# Fitting an antibody around a glutamate on a histone-like protein

A glutamate sits near the end of a short helix in a viral histone-like protein from Bacillota, with an isoleucine beside it and a loop just beyond. Here an antibody Fv is varied against that patch. All structures and binding changes are computed, not observed.

Target: MMSKKGLIEQLSEITGLNQKETEKVIEGLVQMVQDELAENGDCKISGLGKFAICNRPERMGVNPATKEKMTISASKSVKFKPCKKLKEKIK

Starting antibody: VH: QVQLQESGPELVKPGASVKISCKASGYTSTRYNVSWVKQSNGKSLEWIGIIQSVIGETNYNQKFKGKATLTVDQASSTAYMQLNSLTSEDSAVYYCVRNEIGEKFEYYWGQGTTLTVSS VL: DIVLTQSPSSIYASLGERVTLTCKASQDVGNRLNWFQQKPGKSPKTLIYRASNLQDGVPSRFSGGGSGQDYSLTISSLEFEDIGIYYCLQDDLRSDTFGGGTRLEIK

The two are predicted to dock like this:
């Protein structure tokens, strides 16, 4: 698994940016993805895919221990949908 | 370990163009940069330029813009340098230098291509 | 362009001696400083990459150090096969530059 340091080092060589510049770009990208998800519910990165919030509405379920109906609270999760180009790369 | 093999014409006429290849073999990375270096009279070293294989970007020494063109064929792990409008001042030894990008950033040199431009 | 100044221009040293070469950059190169050796009639061979990392296959008597603008190459115990010219190279990927070289000879 590539560490943050390893990612910075390799991206620096790939792009020609120094490591300080590279780190700023990586951190900025992470922050932008987080902010777009929080504000707009998704963030698409061309060549990779789309991060999106998946809302799970409140619903009725059954408590497995008591067999009684219970309310299952609404929740949010994040889903990633790869673009075609990414899926083609790993075939 | 990576091995670099250069090949290309070594004796050419003024005004001609040549293309020098630099083929990598062994345990190679898909992420690499290739630089080209000119060595005149066994001493003077000049950086010609670099091609960054992942993003396809090239950067040239201003002295060699228009003289040199760098390309890479990813499928064969081969880098190329074309030299145009040759003069006697282009007679030199030319090296490719490959920087493997991974957990290490090792540098490998080709064996050199001696180019002689004469009538 | 970044200028690399190597000193001394020539070294005459005895077998077994510790030898130190220096390379001074005109500005901070962020440890993007490499050392390579060229023996007479041969292609260059990288010794040190990224200021201090020993290239695979290079004898451990070679070491690199320094940072910022000031870099050094040390041979802990000089051997006869170490005769040649030593160069530093900074590789900023936009305008790489070479030092002028240090010639190493054995008395």
């Amino acid at each position: 698994m590539m560490s943050k340091k390893g990612l910075i080092e390799q991206l620096s060589e790939i792009t020609g940016l120094n490591q300080k510049e590279t780190e700023k770009v990586i951190e900025g990208l992470v922050q932008m993805v987080q902010d777009e998800l929080a504000e707009n519910g998704d963030c698409k990165i061309s060549g990779l895919g789309k991060f999106a919030i998946c809302n799970r509405p409140e619903r009725m379920g059954v408590n497995p221990a008591t067999k009684e109906k219970m309310t299952i609270s609404a929740s949010k999760s994040v889903k990633f949908k790869p673009c075609k180009k990414l899926k083609e790369k790993i075939k | 370990q990576v091995q670099l093999q250069e090949s290309g014409p070594e004796l050419v006429k003024p005004g001609a163009s040549v293309k020098i290849s630099c083929k990598a073999s062994g345990y190679t990375s898909t992420r690499y940069n290739v630089s080209w270096v000119k060595q005149s009279n066994g001493k003077s070293l000049e950086w010609i330029g670099i091609i960054q294989s992942v993003i396809g970007e090239t950067n040239y020494n201003q002295k060699f813009k228009g003289k040199a063109t760098l390309t890479v064929d990813q499928a064969s792990s081969t880098a190329y340098m074309q030299l145009n409008s040759l003069t006697s001042e282009d007679s030199a030894v030319y090296y490719c230098v490959r920087n493997e990008i991974g957990e290490k950033f090792e540098y490998y040199w080709g064996q050199g291509t001696t180019l002689t431009v004469s009538s | 362009d970044i200028v690399l100044t190597q000193s001394p221009s020539s070294i005459y040293a005895s077998l077994g001696e510790r030898v130190t070469l220096t390379c001074k950059a005109s500005q901070d190169v962020g440890n993007r400083l490499n050392w390579f050796q060229q023996k007479p009639g041969k292609s260059p061979k990288t010794l040190i990459y990224r200021a201090s990392n020993l290239q695979d296959g290079v004898p451990s008597r070679f070491s690199g150090g320094g940072s910022g603008q000031d870099y050094s190459l040390t041979i802990s115990s000089l051997e006869f096969e170490d005769i040649g010219i030593y160069y530093c190279l900074q590789d900023d990927l936009r305008s790489d530059t070479f030092g002028g070289g240090t010639r190493l000879e054995i008395k």

Numbering runs sequentially along each chain rather than following an antibody scheme. Antibody residues are labelled heavy or light; all others belong to the target. Initially, light R32 and light R50 form salt bridges with the glutamate, E13, while the heavy chain covers I14. Each trial is compared with the parent sequence, the best design so far.

## Trial 1: heavy I55L, light D92E

Heavy I55 rests against I14 and T15, and light D92 grazes G16. What do two conservative changes do?

Prediction: The variant ranks higher and becomes the parent sequence. The leucine keeps the same partners and the glutamate has no steady contact, so neither clearly explains the gain. Nearby, light R94 picks up hydrogen bonds to the E13 and I14 backbone, while heavy N33 and heavy Q52 lose theirs.

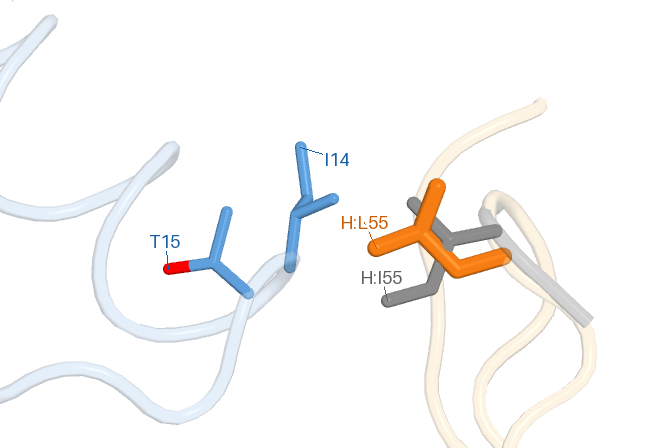
Heavy I55L beside I14 and T15, with the old side chain gray, the new one orange and target residues blue. Throughout, dashed lines are the polar contacts of just the one model drawn; only those that persist from model to model count as bonds in the text.

## Trial 2: light R32S, light R94H

Light R32 pairs with E13, while light R94 bonds to the E13 and I14 backbone and lies against G16. Can shorter side chains stand in?

Prediction: The pair is predicted to be severely damaging, and the complex cannot be placed reliably. Losing positive charge and reach near E13 is a plausible cause.

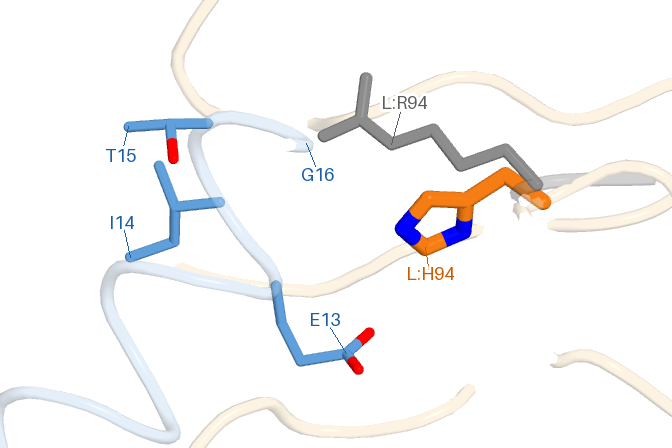
Light R94H laid onto the parent's pose, with E13 through G16.

## Trial 3: heavy G102R, light R32H

Heavy G102 only brushes Q10, and light R32 has its salt bridge to E13. What if one chain gains an arginine as the other loses one?

Prediction: This design comes out behind. The new arginine still only brushes Q10, and the histidine hardly reaches E13. The added charge apparently cannot replace the lost salt bridge.

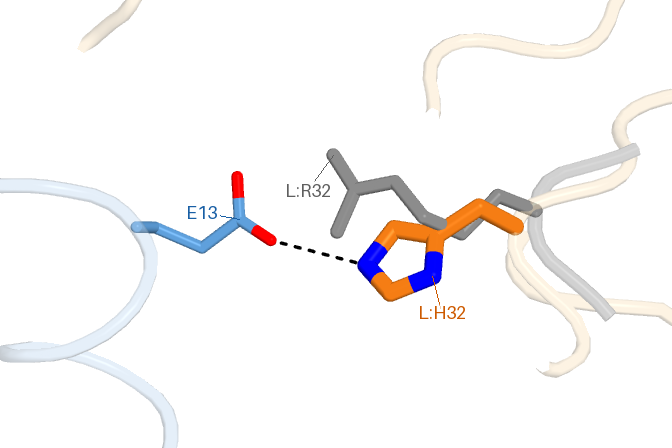
Light R32H next to E13.

## Trial 4: heavy Q52L, light E92D

Heavy Q52 leans on I14, and light E92 has no consistent partner. How do a leucine and the original aspartate fare?

Prediction: Together they are predicted to be harmless but no improvement, so the parent stays. The leucine skims E13 through G16, and the aspartate skims G16. Light R94 loses its backbone hydrogen bonds as heavy N33 regains one, perhaps an even trade.

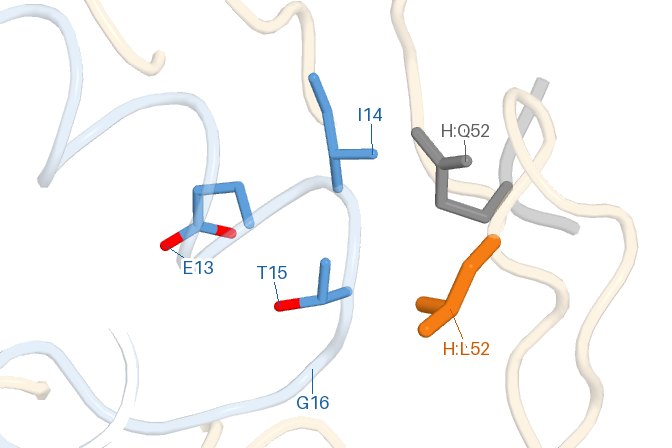
Heavy Q52L alongside E13 through G16.

## Trial 5: heavy V54I, heavy L55I

Both residues cover I14, and heavy L55 also meets T15. Do two isoleucines suit this spot?

Prediction: The variant ranks lower. Both keep their partners, but heavy Q52 comes off I14 and light R94 loses its bond to that residue's backbone. The altered shapes may disturb their neighbors.

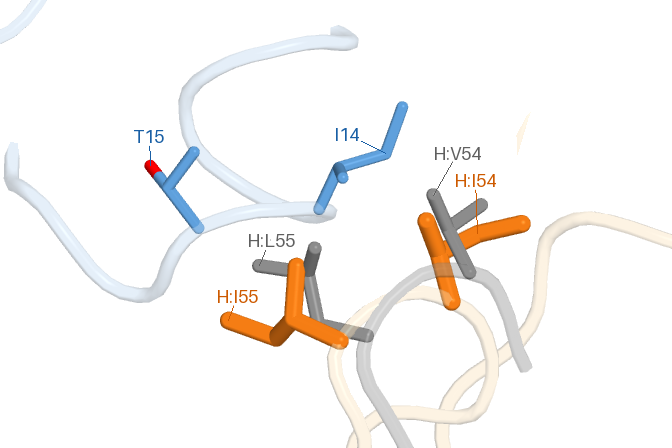
Heavy V54I and L55I against I14 and T15.

## Trial 6: heavy Q52R, heavy N99K

Heavy Q52 touches I14, whereas heavy N99 holds nothing steadily. What happens when both become positive?

Prediction: The changes are predicted to be advantageous, and both enter the parent sequence. Heavy K99 lies against E13 and forms a salt bridge with it. Heavy R52 hydrogen-bonds to the E13 backbone and rests on G16, while light R94 gives up its backbone bonds. Both new charges plausibly suit an acidic residue at a helix end, where backbone carbonyls are exposed. Light G30 also gains a backbone hydrogen bond to Q19.

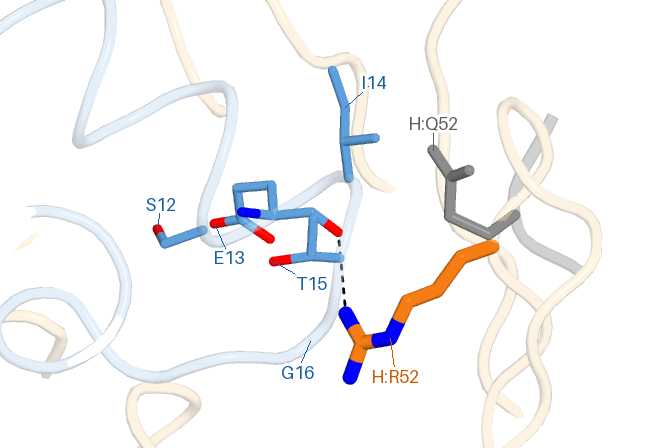
Heavy Q52R near S12 through G16.

## Trial 7: heavy R52P, light G30L

Heavy R52 engages the E13 backbone and G16, and the light G30 backbone bonds to Q19. Can nonpolar residues serve here?

Prediction: The design falls far behind. Neither newcomer holds a steady contact, and packing on E9, N18 and Q19 is lost too. Proline cannot donate a hydrogen bond, and either change might distort its loop.

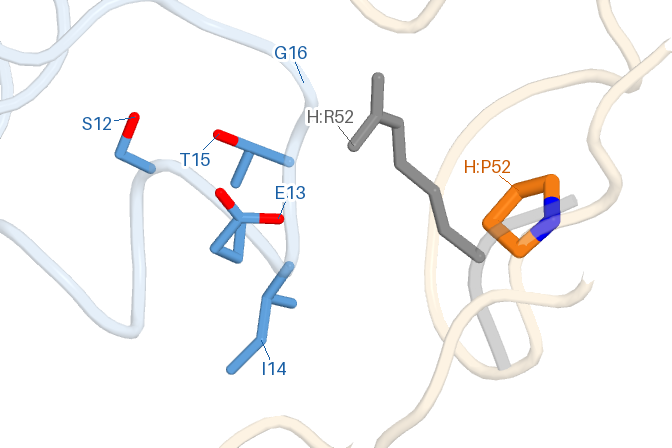
Heavy R52P with S12 through G16.

## Trial 8: heavy R52H, light R94Y

Heavy R52 bonds to the E13 backbone, while light R94 now only grazes G16 and L17. How do aromatic rings compare?

Prediction: The variant ranks far lower, with no dependable bound arrangement. These rigid, largely uncharged rings probably cannot mimic arginine's long, flexible reach.

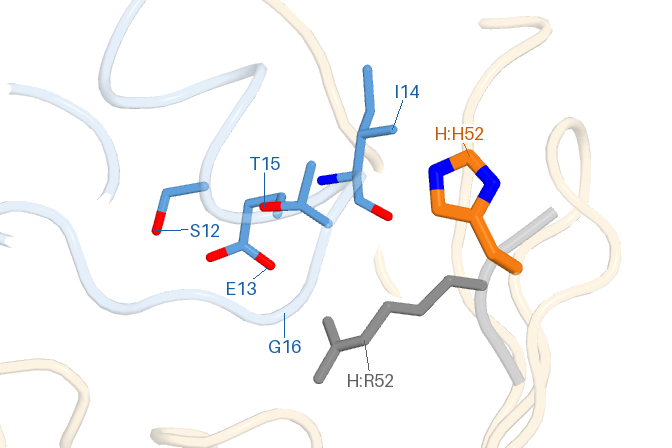
Heavy R52H facing S12 through G16.

## Trial 9: heavy F105L, light R50K

Heavy F105 lies across E9, Q10 and E13, and light R50 forms salt bridges with E9 and E13. Will smaller relatives do?

Prediction: The pair is predicted to be tolerated, ranking about level with the parent, which is kept. The leucine retains only E13 and the lysine only its E9 salt bridge. Heavy K99 and light R32 may already supply enough charge around E13.

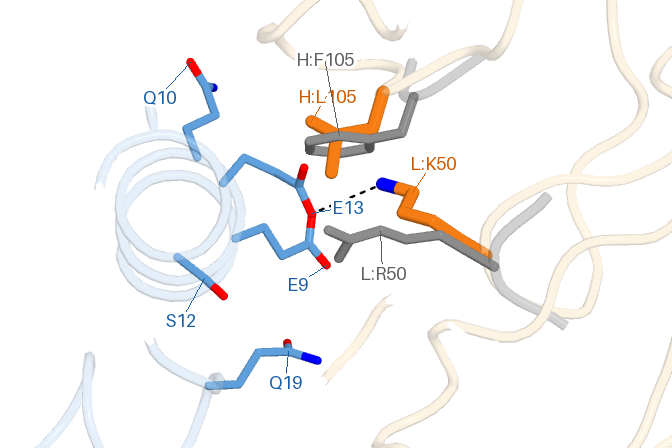
Light R50K and heavy F105L near E9, Q10 and E13.

## Trial 10: heavy R31T, heavy R52T

Heavy R31 hydrogen-bonds to Q10 and covers I14, while heavy R52 meets the E13 backbone and G16. Is threonine's hydroxyl enough at each?

Prediction: These changes are predicted to be very harmful, leaving no trustworthy model of the complex. Threonine is neutral and likely too short to span the same gaps.

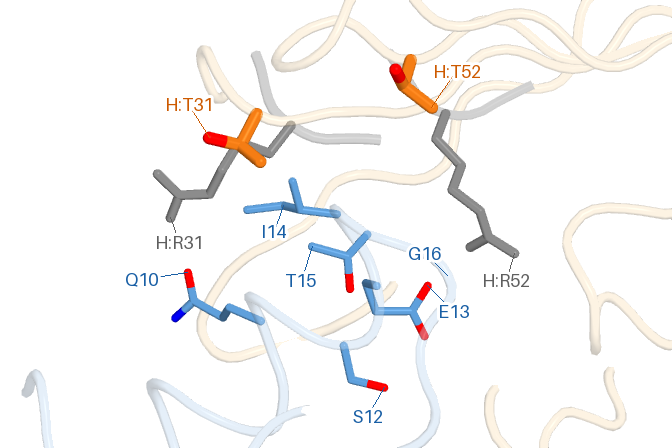
Heavy R31T and R52T with Q10, E13, I14 and G16.

## Trial 11: heavy R52E, light R94E

Both arginines border G16, and heavy R52 also bonds to the E13 backbone. What does reversing their charges do?

Prediction: The variant comes out far behind, without a convincing docked position. Glutamate cannot donate a hydrogen bond to a backbone carbonyl, and added negative charge is expected to repel E13.

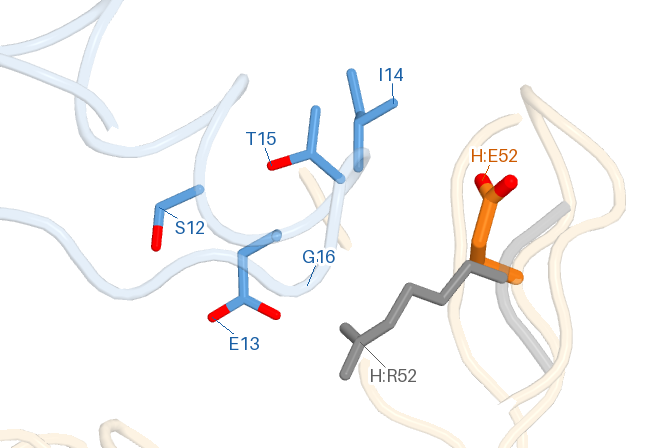
Heavy R52E opposite S12 through G16.

## Trial 12: light L93Q, light D96Q

Light L93 makes glancing contact with N18, and light D96 has no regular partner. What do two glutamines bring?

Prediction: They are predicted to be helpful and are carried forward. Light Q93 hydrogen-bonds to N18, a natural pairing of amides. Light Q96 still has no steady contact, though removing a negative charge could help near an acidic site. Light R50 gains a bond to the E9 backbone, while some heavy-chain packing on Q10 and T15 disappears.

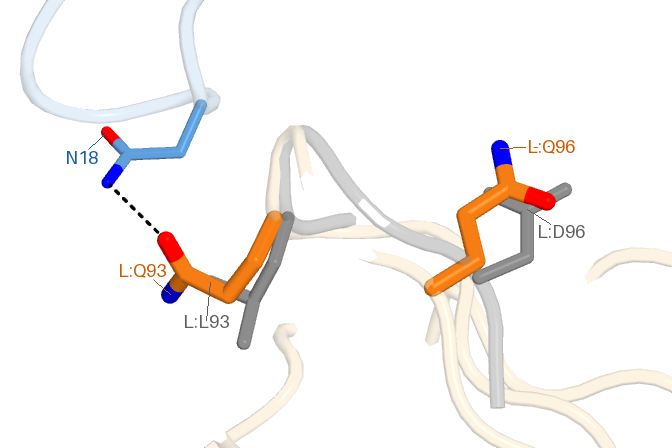
Light L93Q and D96Q, shown with N18.

## Trial 13: light G30L, light R94K

The light G30 backbone bonds to Q19, and in this parent light R94 forms a salt bridge with E21. How do leucine and lysine fit?

Prediction: The design ranks lower. The leucine just brushes Q19, the lysine settles on G16 instead of E21, and light Q93 loses its N18 bond. Weaker polar contact along this stretch may outweigh the packing restored on Q10 and T15.

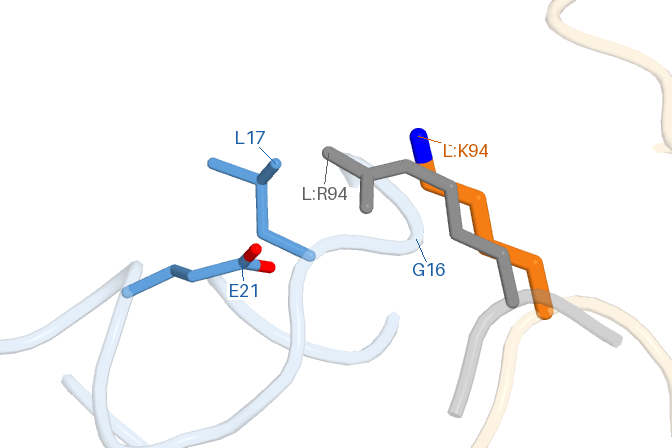
Light R94K with G16, L17 and E21.

## Trial 14: heavy F105I, light G30E

Heavy F105 covers E9 and E13, and light G30 holds Q19 through its backbone. What follows from an isoleucine and a glutamate?

Prediction: The combination is predicted to be damaging. The isoleucine keeps only E13, the glutamate merely grazes K20, and the N18 bond goes. Leucine at heavy 105 shed similar contacts in a tolerated variant, so suspicion leans toward the glycine's replacement.

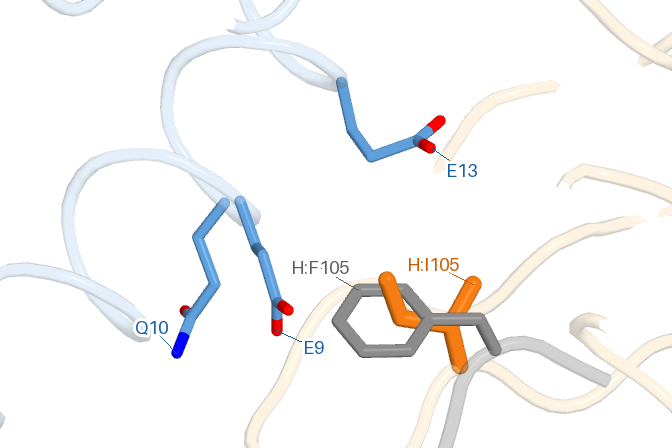
Heavy F105I beside E9, Q10 and E13.

## Trial 15: heavy L55F, light R94E

Heavy L55 sits on I14, and light R94 pairs with E21. How does a larger hydrophobic group fare alongside a charge reversal?

Prediction: This variant ranks much lower. The phenylalanine still meets I14, but the glutamate only skims G16, and light E92 loses its bond to the Q19 backbone. Swapping attraction to E21 for repulsion seems the likelier culprit.

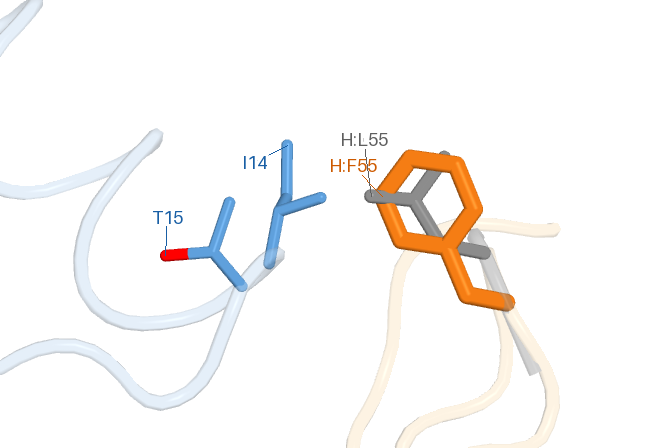
Heavy L55F next to I14 and T15.

## Trial 16: heavy L55I, light G30R

Heavy L55 contacts I14, and the light G30 backbone bonds to Q19. What do isoleucine and arginine offer here?

Prediction: The design lands far behind. The isoleucine adds T15, and the arginine keeps the backbone bond while also lying against Q19. Yet the N18 bond, the E21 salt bridge and the E9 backbone bond all vanish. Extra bulk may shift the light chain, though the contacts do not fully explain so large a drop.

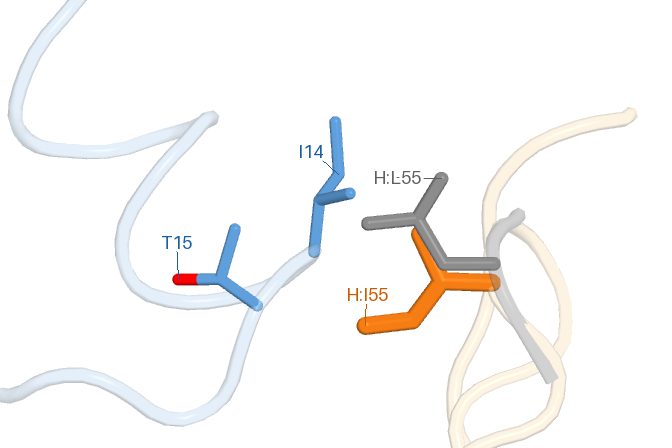
Heavy L55I near I14 and T15.

## What this target wants from a binder

The best design comes from trial 12 and carries heavy Q52R, I55L and N99K with light D92E, L93Q and D96Q. It ranks far higher than the start, with moderate confidence in its predicted interface.

Final antibody: VH: QVQLQESGPELVKPGASVKISCKASGYTSTRYNVSWVKQSNGKSLEWIGIIRSVLGETNYNQKFKGKATLTVDQASSTAYMQLNSLTSEDSAVYYCVRKEIGEKFEYYWGQGTTLTVSS VL: DIVLTQSPSSIYASLGERVTLTCKASQDVGNRLNWFQQKPGKSPKTLIYRASNLQDGVPSRFSGGGSGQDYSLTISSLEFEDIGIYYCLQDEQRSQTFGGGTRLEIK

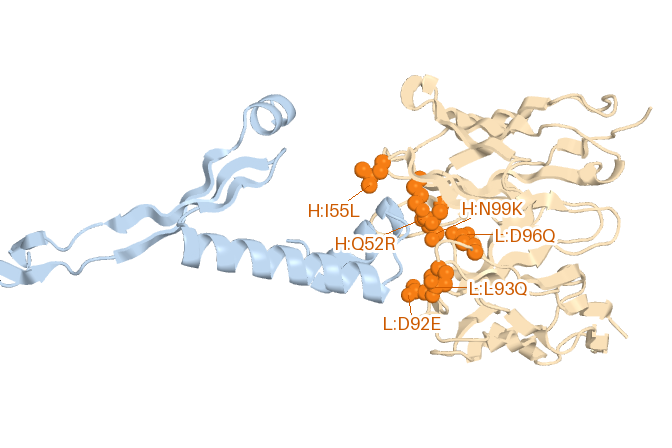
The final complex, with the target pale blue, the antibody pale orange and changed side chains as orange spheres.

Because changes came in pairs, each position's importance is an inference. Above all, the predictions favor positive charge around E13: heavy K99, light R32 and light R50 meet its side chain, even with acidic light D91 close by, and heavy R52 reaches its backbone.

They also favor hydrophobic cover from heavy V54 and heavy L55 on I14, and from heavy I101 and heavy F105 along the helix. Leucine at heavy 105 and lysine at light 50 are tolerated together. Beyond the helix, polar partners are preferred: light Q93 for N18, light E92 for Q19 and light R94 for E21.

The predictions argue against acidic residues at heavy 52 or light 94, against trading arginine at those positions or light 32 for something shorter or aromatic, and against replacing the glycine at light 30.